# Mutating a minibinder against YbgC

The target is the acyl-CoA thioester hydrolase YbgC from Moraxella.

Target sequence: MSTPIFHANYKVYINHTDAGGIVYHANHLTFFENCRRDWLTSLGFDGYFFDTDGMATGTDGHTGKVHFVVSRADLTYKSPLLVDDMIVVTVTDVVKKSASLILSQHIYRCDDDFKNGKIATAGVITLACVMNSEKGIRPHRLPTAFR

Starting binder sequence: GDPDIEVVTEPVRATLHLRDPRGRPAGTVTIPATQRVERNRRTGVYRVTFDLDLSALPADLGVSADAEDTEPADN

Predicted starting complex, target first:
Amino acid sequence: MSTPIFHANYKVYINHTDAGGIVYHANHLTFFENCRRDWLTSLGFDGYFFDTDGMATGTDGHTGKVHFVVSRADLTYKSPLLVDDMIVVTVTDVVKKSASLILSQHIYRCDDDFKNGKIATAGVITLACVMNSEKGIRPHRLPTAFR
Amino acid sequence: GDPDIEVVTEPVRATLHLRDPRGRPAGTVTIPATQRVERNRRTGVYRVTFDLDLSALPADLGVSADAEDTEPADN
Repeated sequence: MSTPIFHANYKVYINHTDAGGIVYHANHLTFFENCRRDWLTSLGFDGYFFDTDGMATGTDGHTGKVHFVVSRADLTYKSPLLVDDMIVVTVTDVVKKSASLILSQHIYRCDDDFKNGKIATAGVITLACVMNSEKGIRPHRLPTAFR
Repeated sequence: GDPDIEVVTEPVRATLHLRDPRGRPAGTVTIPATQRVERNRRTGVYRVTFDLDLSALPADLGVSADAEDTEPADN
């Protein structure tokens, strides 16, 4: 069992769930995204856009910068997440490709399940590295900070 | 395939929540995607795969400037 690269705790609120209090499948992606953002913050990255020369993301705009967009998500649902659960979300592993990152992320329903390795949701998330241009977004090689 | 695995593949609309460079909400965009659901009848486990059509994303995803504007304010 590998030690995760990063983990954080989140609360499941009613707006994540259907009328029965069970989290919609797609809202699991929101938890994965929040965890990825918190992981990047823990590494000292500020913002959602990155300089192509490896400098940290500035706050003044998008010119010459890249960002990540989910292109594929593979989710395995083993047990439901319920309103008011205090879940644990992880970044377990990262595979670096030329223009993408492939992350393994897990959700555990509570701290005890995290300690015991009882996964509620397993995800393999492909993030495409892209640059905005006047004619649309284009794939771009990973910034130096992720190579 | 495996008779215990039920598979349904269908086109869906994925709603992405946009953020500005500082992480603030910047609206939503809806793009085409393919959803594949596999259900294991024996175990009850679900596997869902989303493949998003990123070519449908607007050019200004999280960016306010374009070639026709001189310098719109960033968020």

All structures and outcomes here are computational predictions, not measurements.

## Trial 1: R47P and V48M

What is the expected affinity change with R47P and V48M? A large decrease, so the starting design remains the running best. On the binder's third strand, R47 forms a salt bridge with target D74, while V48 touches target H25 and Y77 and pairs backbones with L75. The variant cannot be placed reliably. Proline may disrupt the strand, but the mutations' effects cannot be separated.

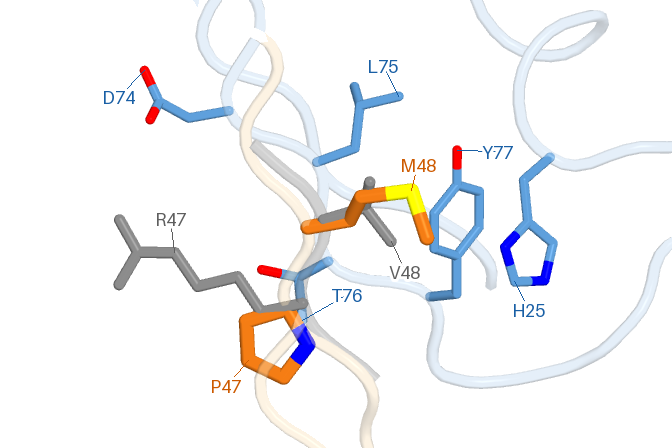
R47P and V48M near target H25, D74, L75 and Y77, with old side chains gray, new ones orange and target residues blue. Throughout, dashed lines are the polar contacts of just the one model drawn; the description keeps to bonds found in a majority of the models.

## Trial 2: T49P

Is T49P a predicted upgrade? No, a steep downgrade, and it is dropped. Binder T49 rests against target R72, between binder residues that hydrogen-bond to the target's backbone. With proline, no dependable complex emerges. Proline lacks an amide hydrogen and restricts the backbone, so it probably distorts this paired strand.

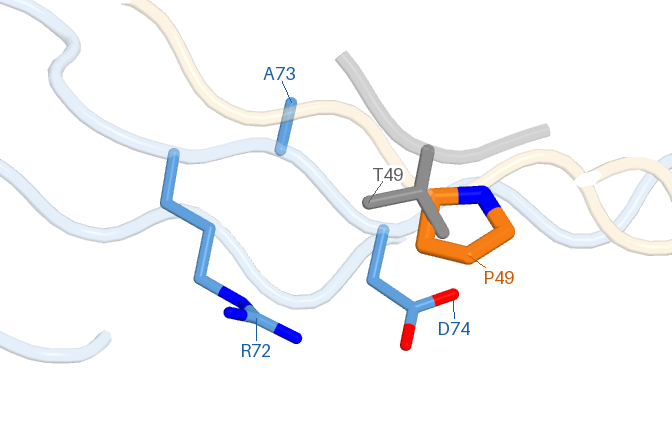
T49P beside target R72, A73 and D74.

## Trial 3: R19L

Which way does R19L move predicted binding? Downward, so the arginine stays. R19, on the binder's first strand, lies against target Y48, whereas the leucine variant's placement is uncertain. A shorter, uncharged side chain may be a poor substitute for arginine's reach and polarity.

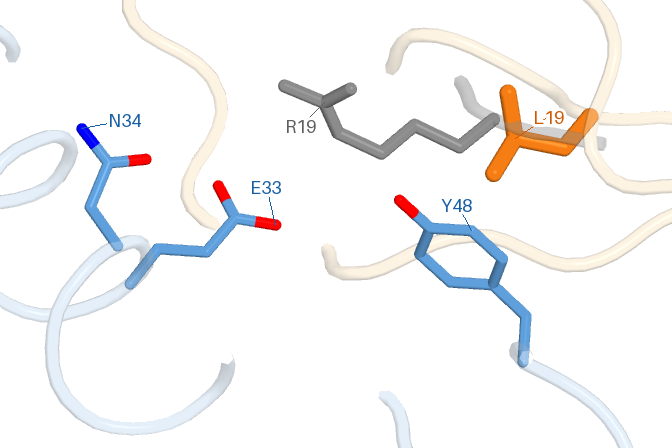
R19L near target E33, N34 and Y48.

## Trial 4: E68F

What affinity change is expected from E68F? A large increase, making this the running best. On the binder's fourth strand, E68 has no lasting contact, but F68 settles against target L29 and V70. An aromatic ring likely suits these nonpolar side chains much better than a carboxylate does. Salt bridges also appear from binder R19 to target E33 and from binder D66 to target R36, and may contribute.

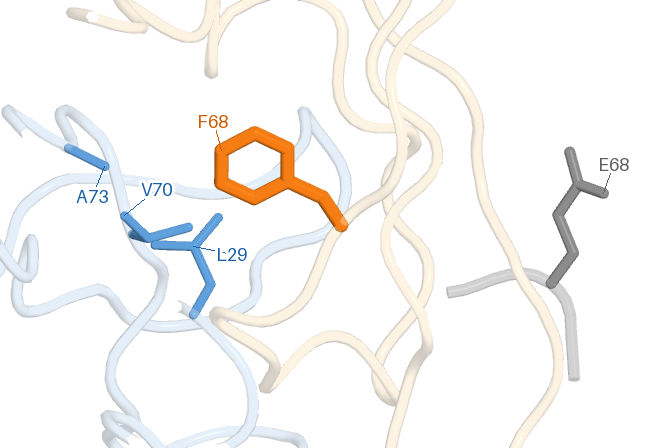
E68F near target L29, V70 and A73, with the old binder overlaid on the new pose.

## Trial 5: Y46I

Is Y46I an upgrade in modelled binding? Yes, and it joins the running best. Either residue at binder position 46 touches target Y77 and hydrogen-bonds to its backbone, so the contacts do not explain the gain. One possibility is that beta-branched isoleucine sits comfortably in the strand.

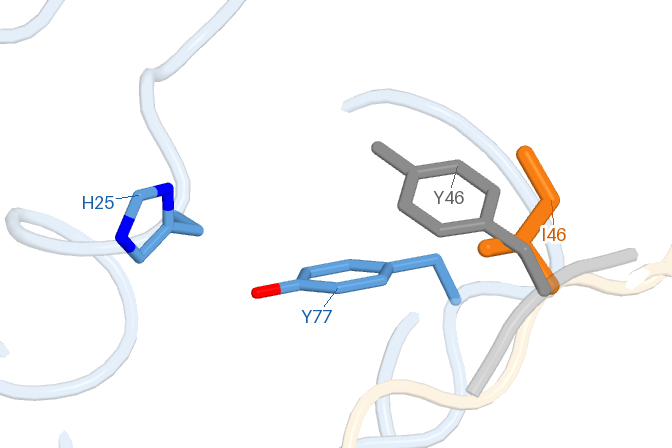
Y46I beside target H25 and Y77.

## Trial 6: L16M

In which direction does L16M shift computed binding? Neither, and leucine is retained. L16, on the binder's first strand, only grazes target V69, and methionine grazes V69 and V70. Both nonpolar side chains seem too loosely engaged for the exchange to matter.

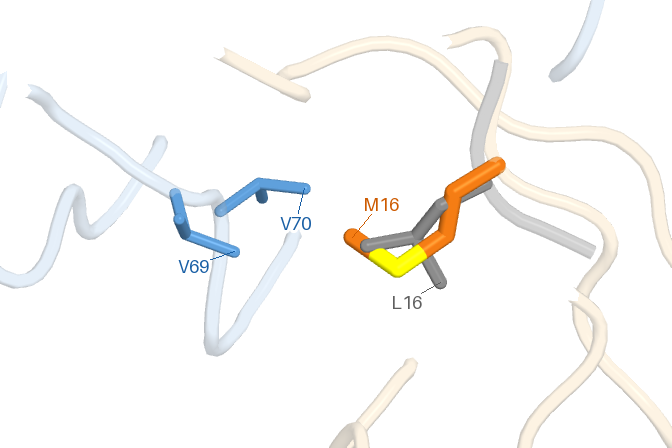
L16M near target V69 and V70.

## Trial 7: F50D and V63H

What happens to expected affinity with F50D and V63H? It increases, and both mutations carry forward. Binder D50 gives up phenylalanine's contact with target H25 but keeps the backbone pairing with A73. In a binder loop, V63 has a backbone hydrogen bond to target H67, whereas H63 merely brushes target F49. Meanwhile, binder T49 gains packing and a hydrogen bond with target D74. A closer fit along the strand may help, but neither mutation can be credited alone.

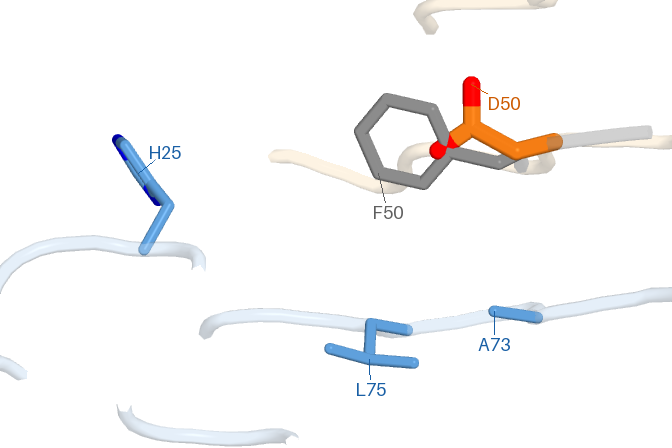
F50D near target H25, A73 and L75.

## Trial 8: T49V

Does T49V count as a predicted upgrade? No, more of a sidegrade, so threonine stays. Binder V49 still lies against target R72 and D74 but cannot make threonine's hydrogen bond to D74. Elsewhere, binder P21 trades target D60 for H62, and binder R47 nears the similarly charged target R72. Valine shares threonine's branched shape, suggesting that suiting the strand matters more than the hydroxyl.

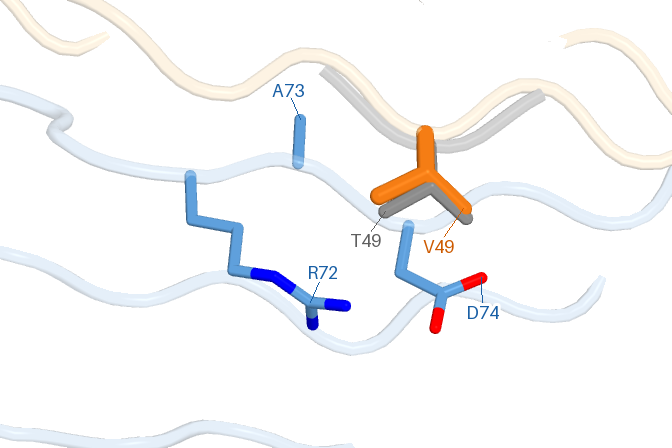
T49V beside target R72, A73 and D74.

## Trial 9: P21L

Does modelled binding move up or down with P21L? It holds about level, and the mutation is set aside. In the running best, binder loop residue P21 touches target T59 and D60. Leucine instead meets target F49 and forms a backbone hydrogen bond with Y48. The two loop arrangements may be of similar worth.

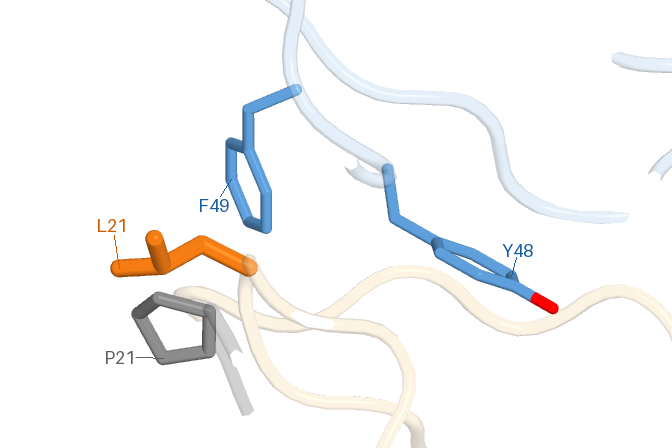
P21L near target Y48 and F49, with the old binder superimposed on the new pose.

## Trial 10: P21Y

What is the expected affinity change for P21Y? None to speak of, so proline remains. Binder Y21 keeps the contacts with target T59 and D60, adds F49 and G58, and bonds to the backbone of Y48. Binder A59 also gains a backbone hydrogen bond with target I137. The extra contacts bring no evident benefit, perhaps because these target loops are flexible.

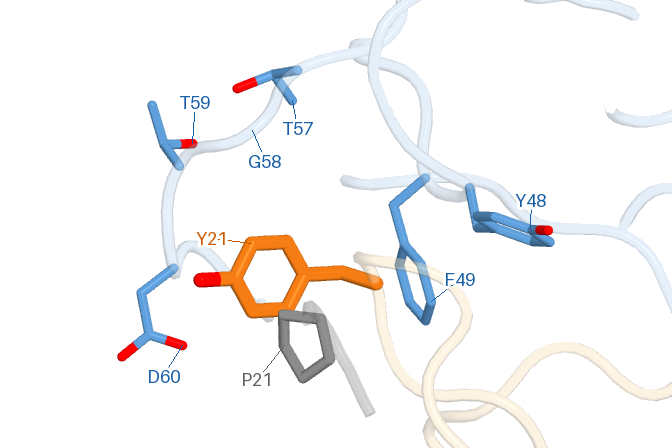
P21Y near target Y48, F49 and T57 through D60, with the old binder overlaid on the new pose.

## Trial 11: A59P

Is A59P a computed upgrade? No, a sidegrade that is not kept. Binder A59 skims target S133, K135 and G136, and proline adds only a light touch on I137. Binder P21 loses contact with target T59. Proline is probably tolerated here because the position lies in a loop at the interface's edge.

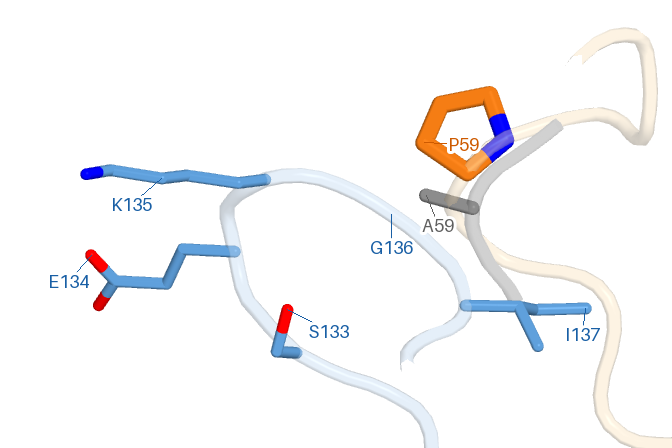
A59P beside target S133 through I137.

## Trial 12: I46R and H63L

Which way does predicted binding go with I46R and H63L? Neither way, leaving the running best unchanged. Binder R46 preserves the backbone bond with target Y77 but loses isoleucine's packing there. Binder L63 lightly touches target H67 and V69 as well as F49, which histidine already brushes. Both positions may be permissive, or opposing effects may cancel.

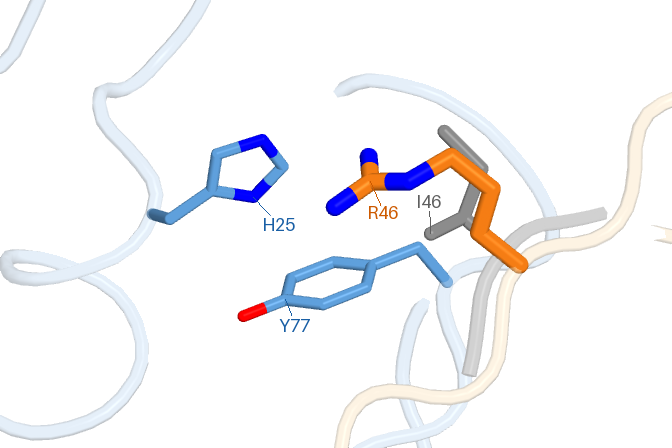
I46R near target H25 and Y77.

## Trial 13: A67T

What change in affinity is expected for A67T? An increase, giving a new running best. On the binder's fourth strand, A67 scarcely reaches target L29, T30 and E33, while threonine sits against L29 and E33. Its larger, partly polar side chain plausibly fills space beside this mixed nonpolar and charged helix surface. Binder R19 also gains packing with target E33, although binder R47 approaches target R72 and binder P21 leaves target T59 and D60.

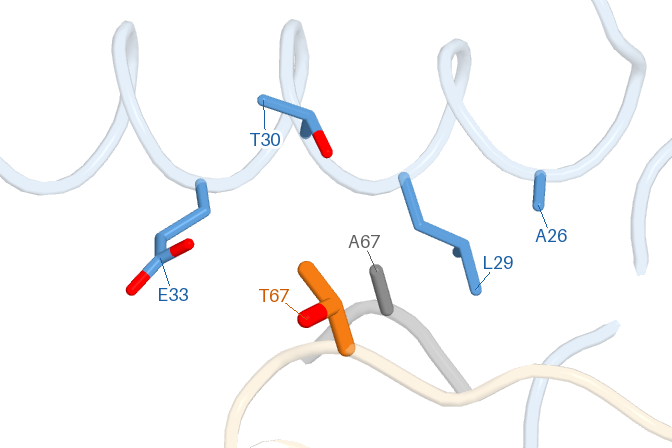
A67T beside target A26, L29, T30 and E33.

## Trial 14: G44L and V48R

Are G44L and V48R together a predicted upgrade? No, a severe downgrade, and both are discarded. Binder G44 grazes target Y77, while V48 rests against that ring and pairs backbones with target L75. The variant has no trustworthy bound arrangement. A long, charged arginine may fit valine's site poorly, though losing glycine's flexibility could also be responsible.

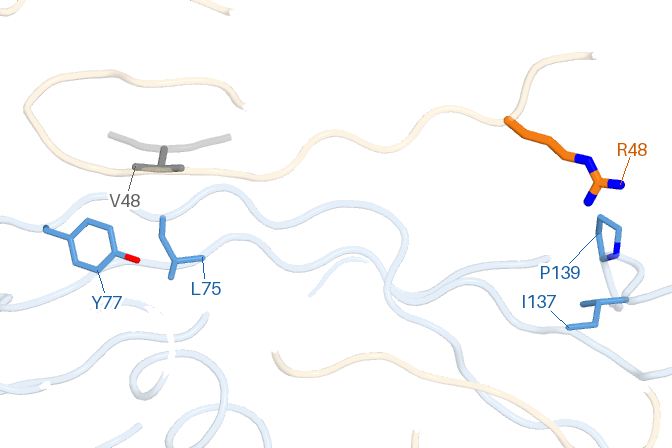
V48R near target L75, Y77, I137 and P139, with the variant overlaid on the earlier design's pose.

## Trial 15: D50T

In which direction does D50T take modelled binding? There is no clear shift, and aspartate stays. Both binder residues form the backbone hydrogen bond with target A73, and with threonine, binder R47 is no longer close to target R72. The backbone pairing apparently needs no negative charge at position 50.

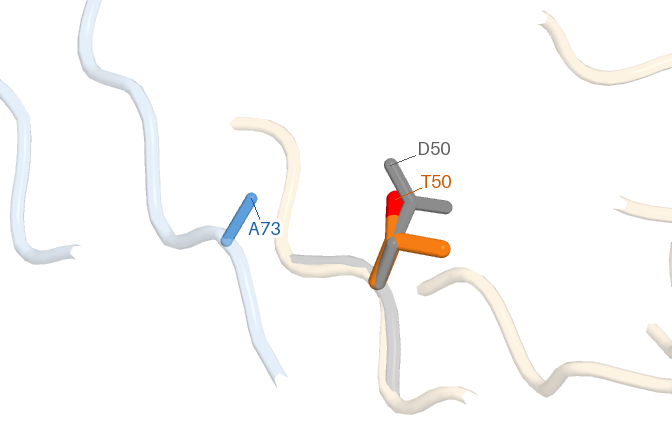
D50T beside target A73.

## Trial 16: R47K

How does expected affinity change with R47K? Hardly at all, so arginine is retained. Binder R47 makes a salt bridge with target D74 but also sits near the positive target R72. Lysine leaves both and leans on target T76. Losing an attraction and a repulsion together may roughly balance out.

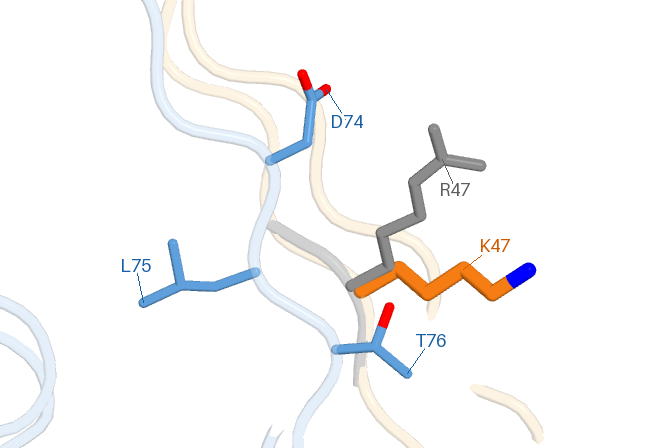
R47K near target D74, L75 and T76.

## Trial 17: G62S

Is G62S an upgrade in predicted binding? No, a sideways move that is not carried forward. Glycine and serine in this binder loop both make only glancing contact with target F49, H62, H67 and N132. Binder R47 moves away from target R72. There seems to be room for a small side chain, but little for its hydroxyl to gain.

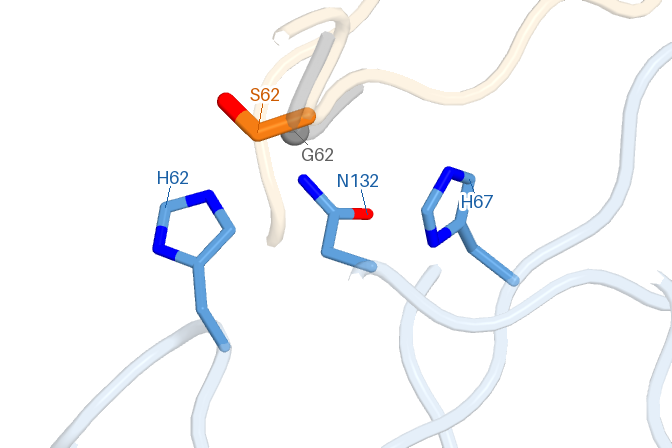
G62S near target H62, H67 and N132.

## Trial 18: L54F

Does computed binding rise or fall with L54F? It stays much the same, and leucine remains. Binder loop residue L54 contacts target V69 and S71, and phenylalanine extends this to V70 and A128. Binder R47 parts from target R72, but binder L61 loses its backbone hydrogen bond to target N132. That loss may offset the broader packing.

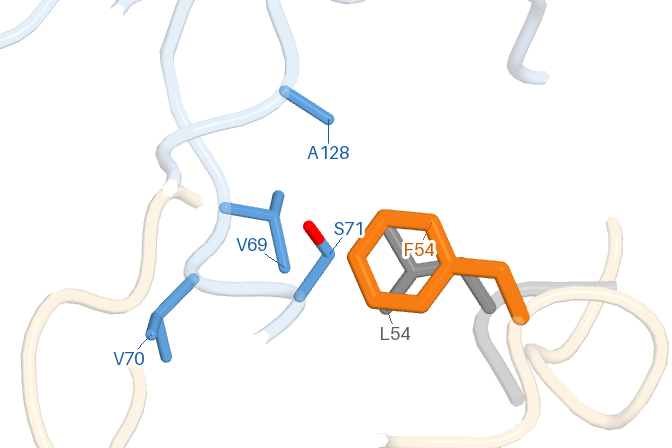
L54F beside target V69, V70, S71 and A128.

## Trial 19: V45S

What is the expected affinity change for V45S? Nothing appreciable, so the running best stands. Valine and serine on the binder's third strand both lie against target K78, and with serine, binder R47 is farther from target R72. The contact with this flexible lysine apparently does not require a nonpolar partner.

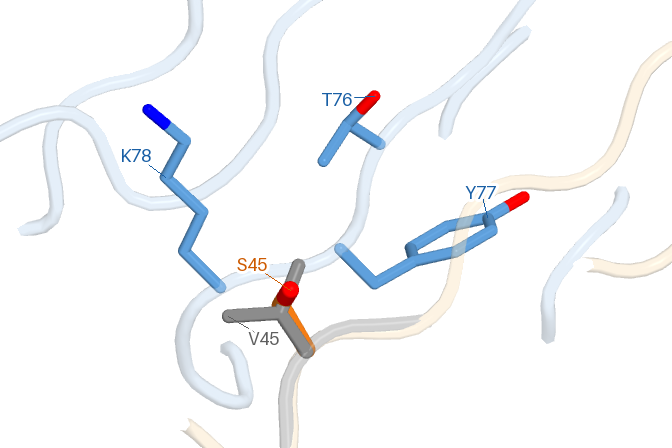
V45S near target T76, Y77 and K78.

## The overall best and what the target favors

The overall best is the design from trial 13, carrying Y46I, F50D, V63H, A67T and E68F. Its predicted binding is far better than the starting design's, and its interface is modelled with confidence.

Final binder sequence: GDPDIEVVTEPVRATLHLRDPRGRPAGTVTIPATQRVERNRRTGVIRVTDDLDLSALPADLGHSADTFDTEPADN

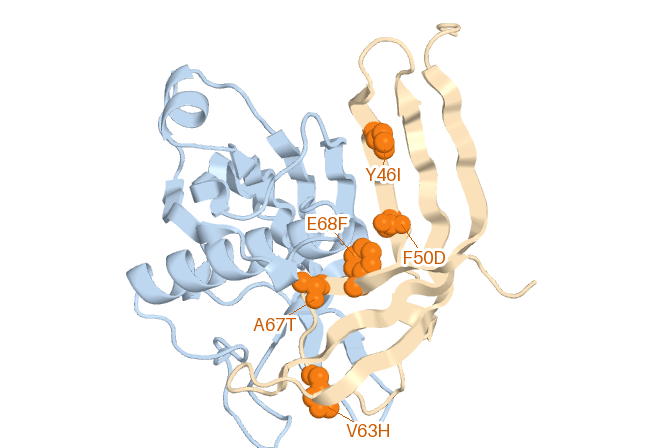
The whole final complex, with the target pale blue, the binder pale orange and side chains that differ from the start as orange spheres.

The predictions favor an intact binder strand running along the target's own, with binder positions 46, 48, 50 and 52 hydrogen-bonded to the backbones of target Y77, L75, A73 and S71. Isoleucine is preferred to tyrosine at binder position 46, threonine or valine serves at 49, and aspartate or threonine at 50. Binder V48 rests against target Y77. Binder D51 and R47 form salt bridges with target R72 and D74 respectively, though the latter appears dispensable.

Beside the target's helix, the predictions favor an aromatic ring at binder position 68 against target L29, V70 and A73, and threonine at binder position 67 against target L29 and E33. Complementary charges flank this patch, with binder R19 meeting target E33 and binder D66 meeting target R36. Binder leucines 54, 57 and 61 supply nonpolar contacts around target V69 and I137.

The predictions argue against proline within the paired strand, leucine in place of binder R19, and glutamate at binder position 68. Longer side chains at binder position 48 also look risky, although they appear only alongside other mutations. The substitutions tried at binder positions 16, 21, 45, 54, 59 and 62 leave predicted binding about level, even where they add contacts.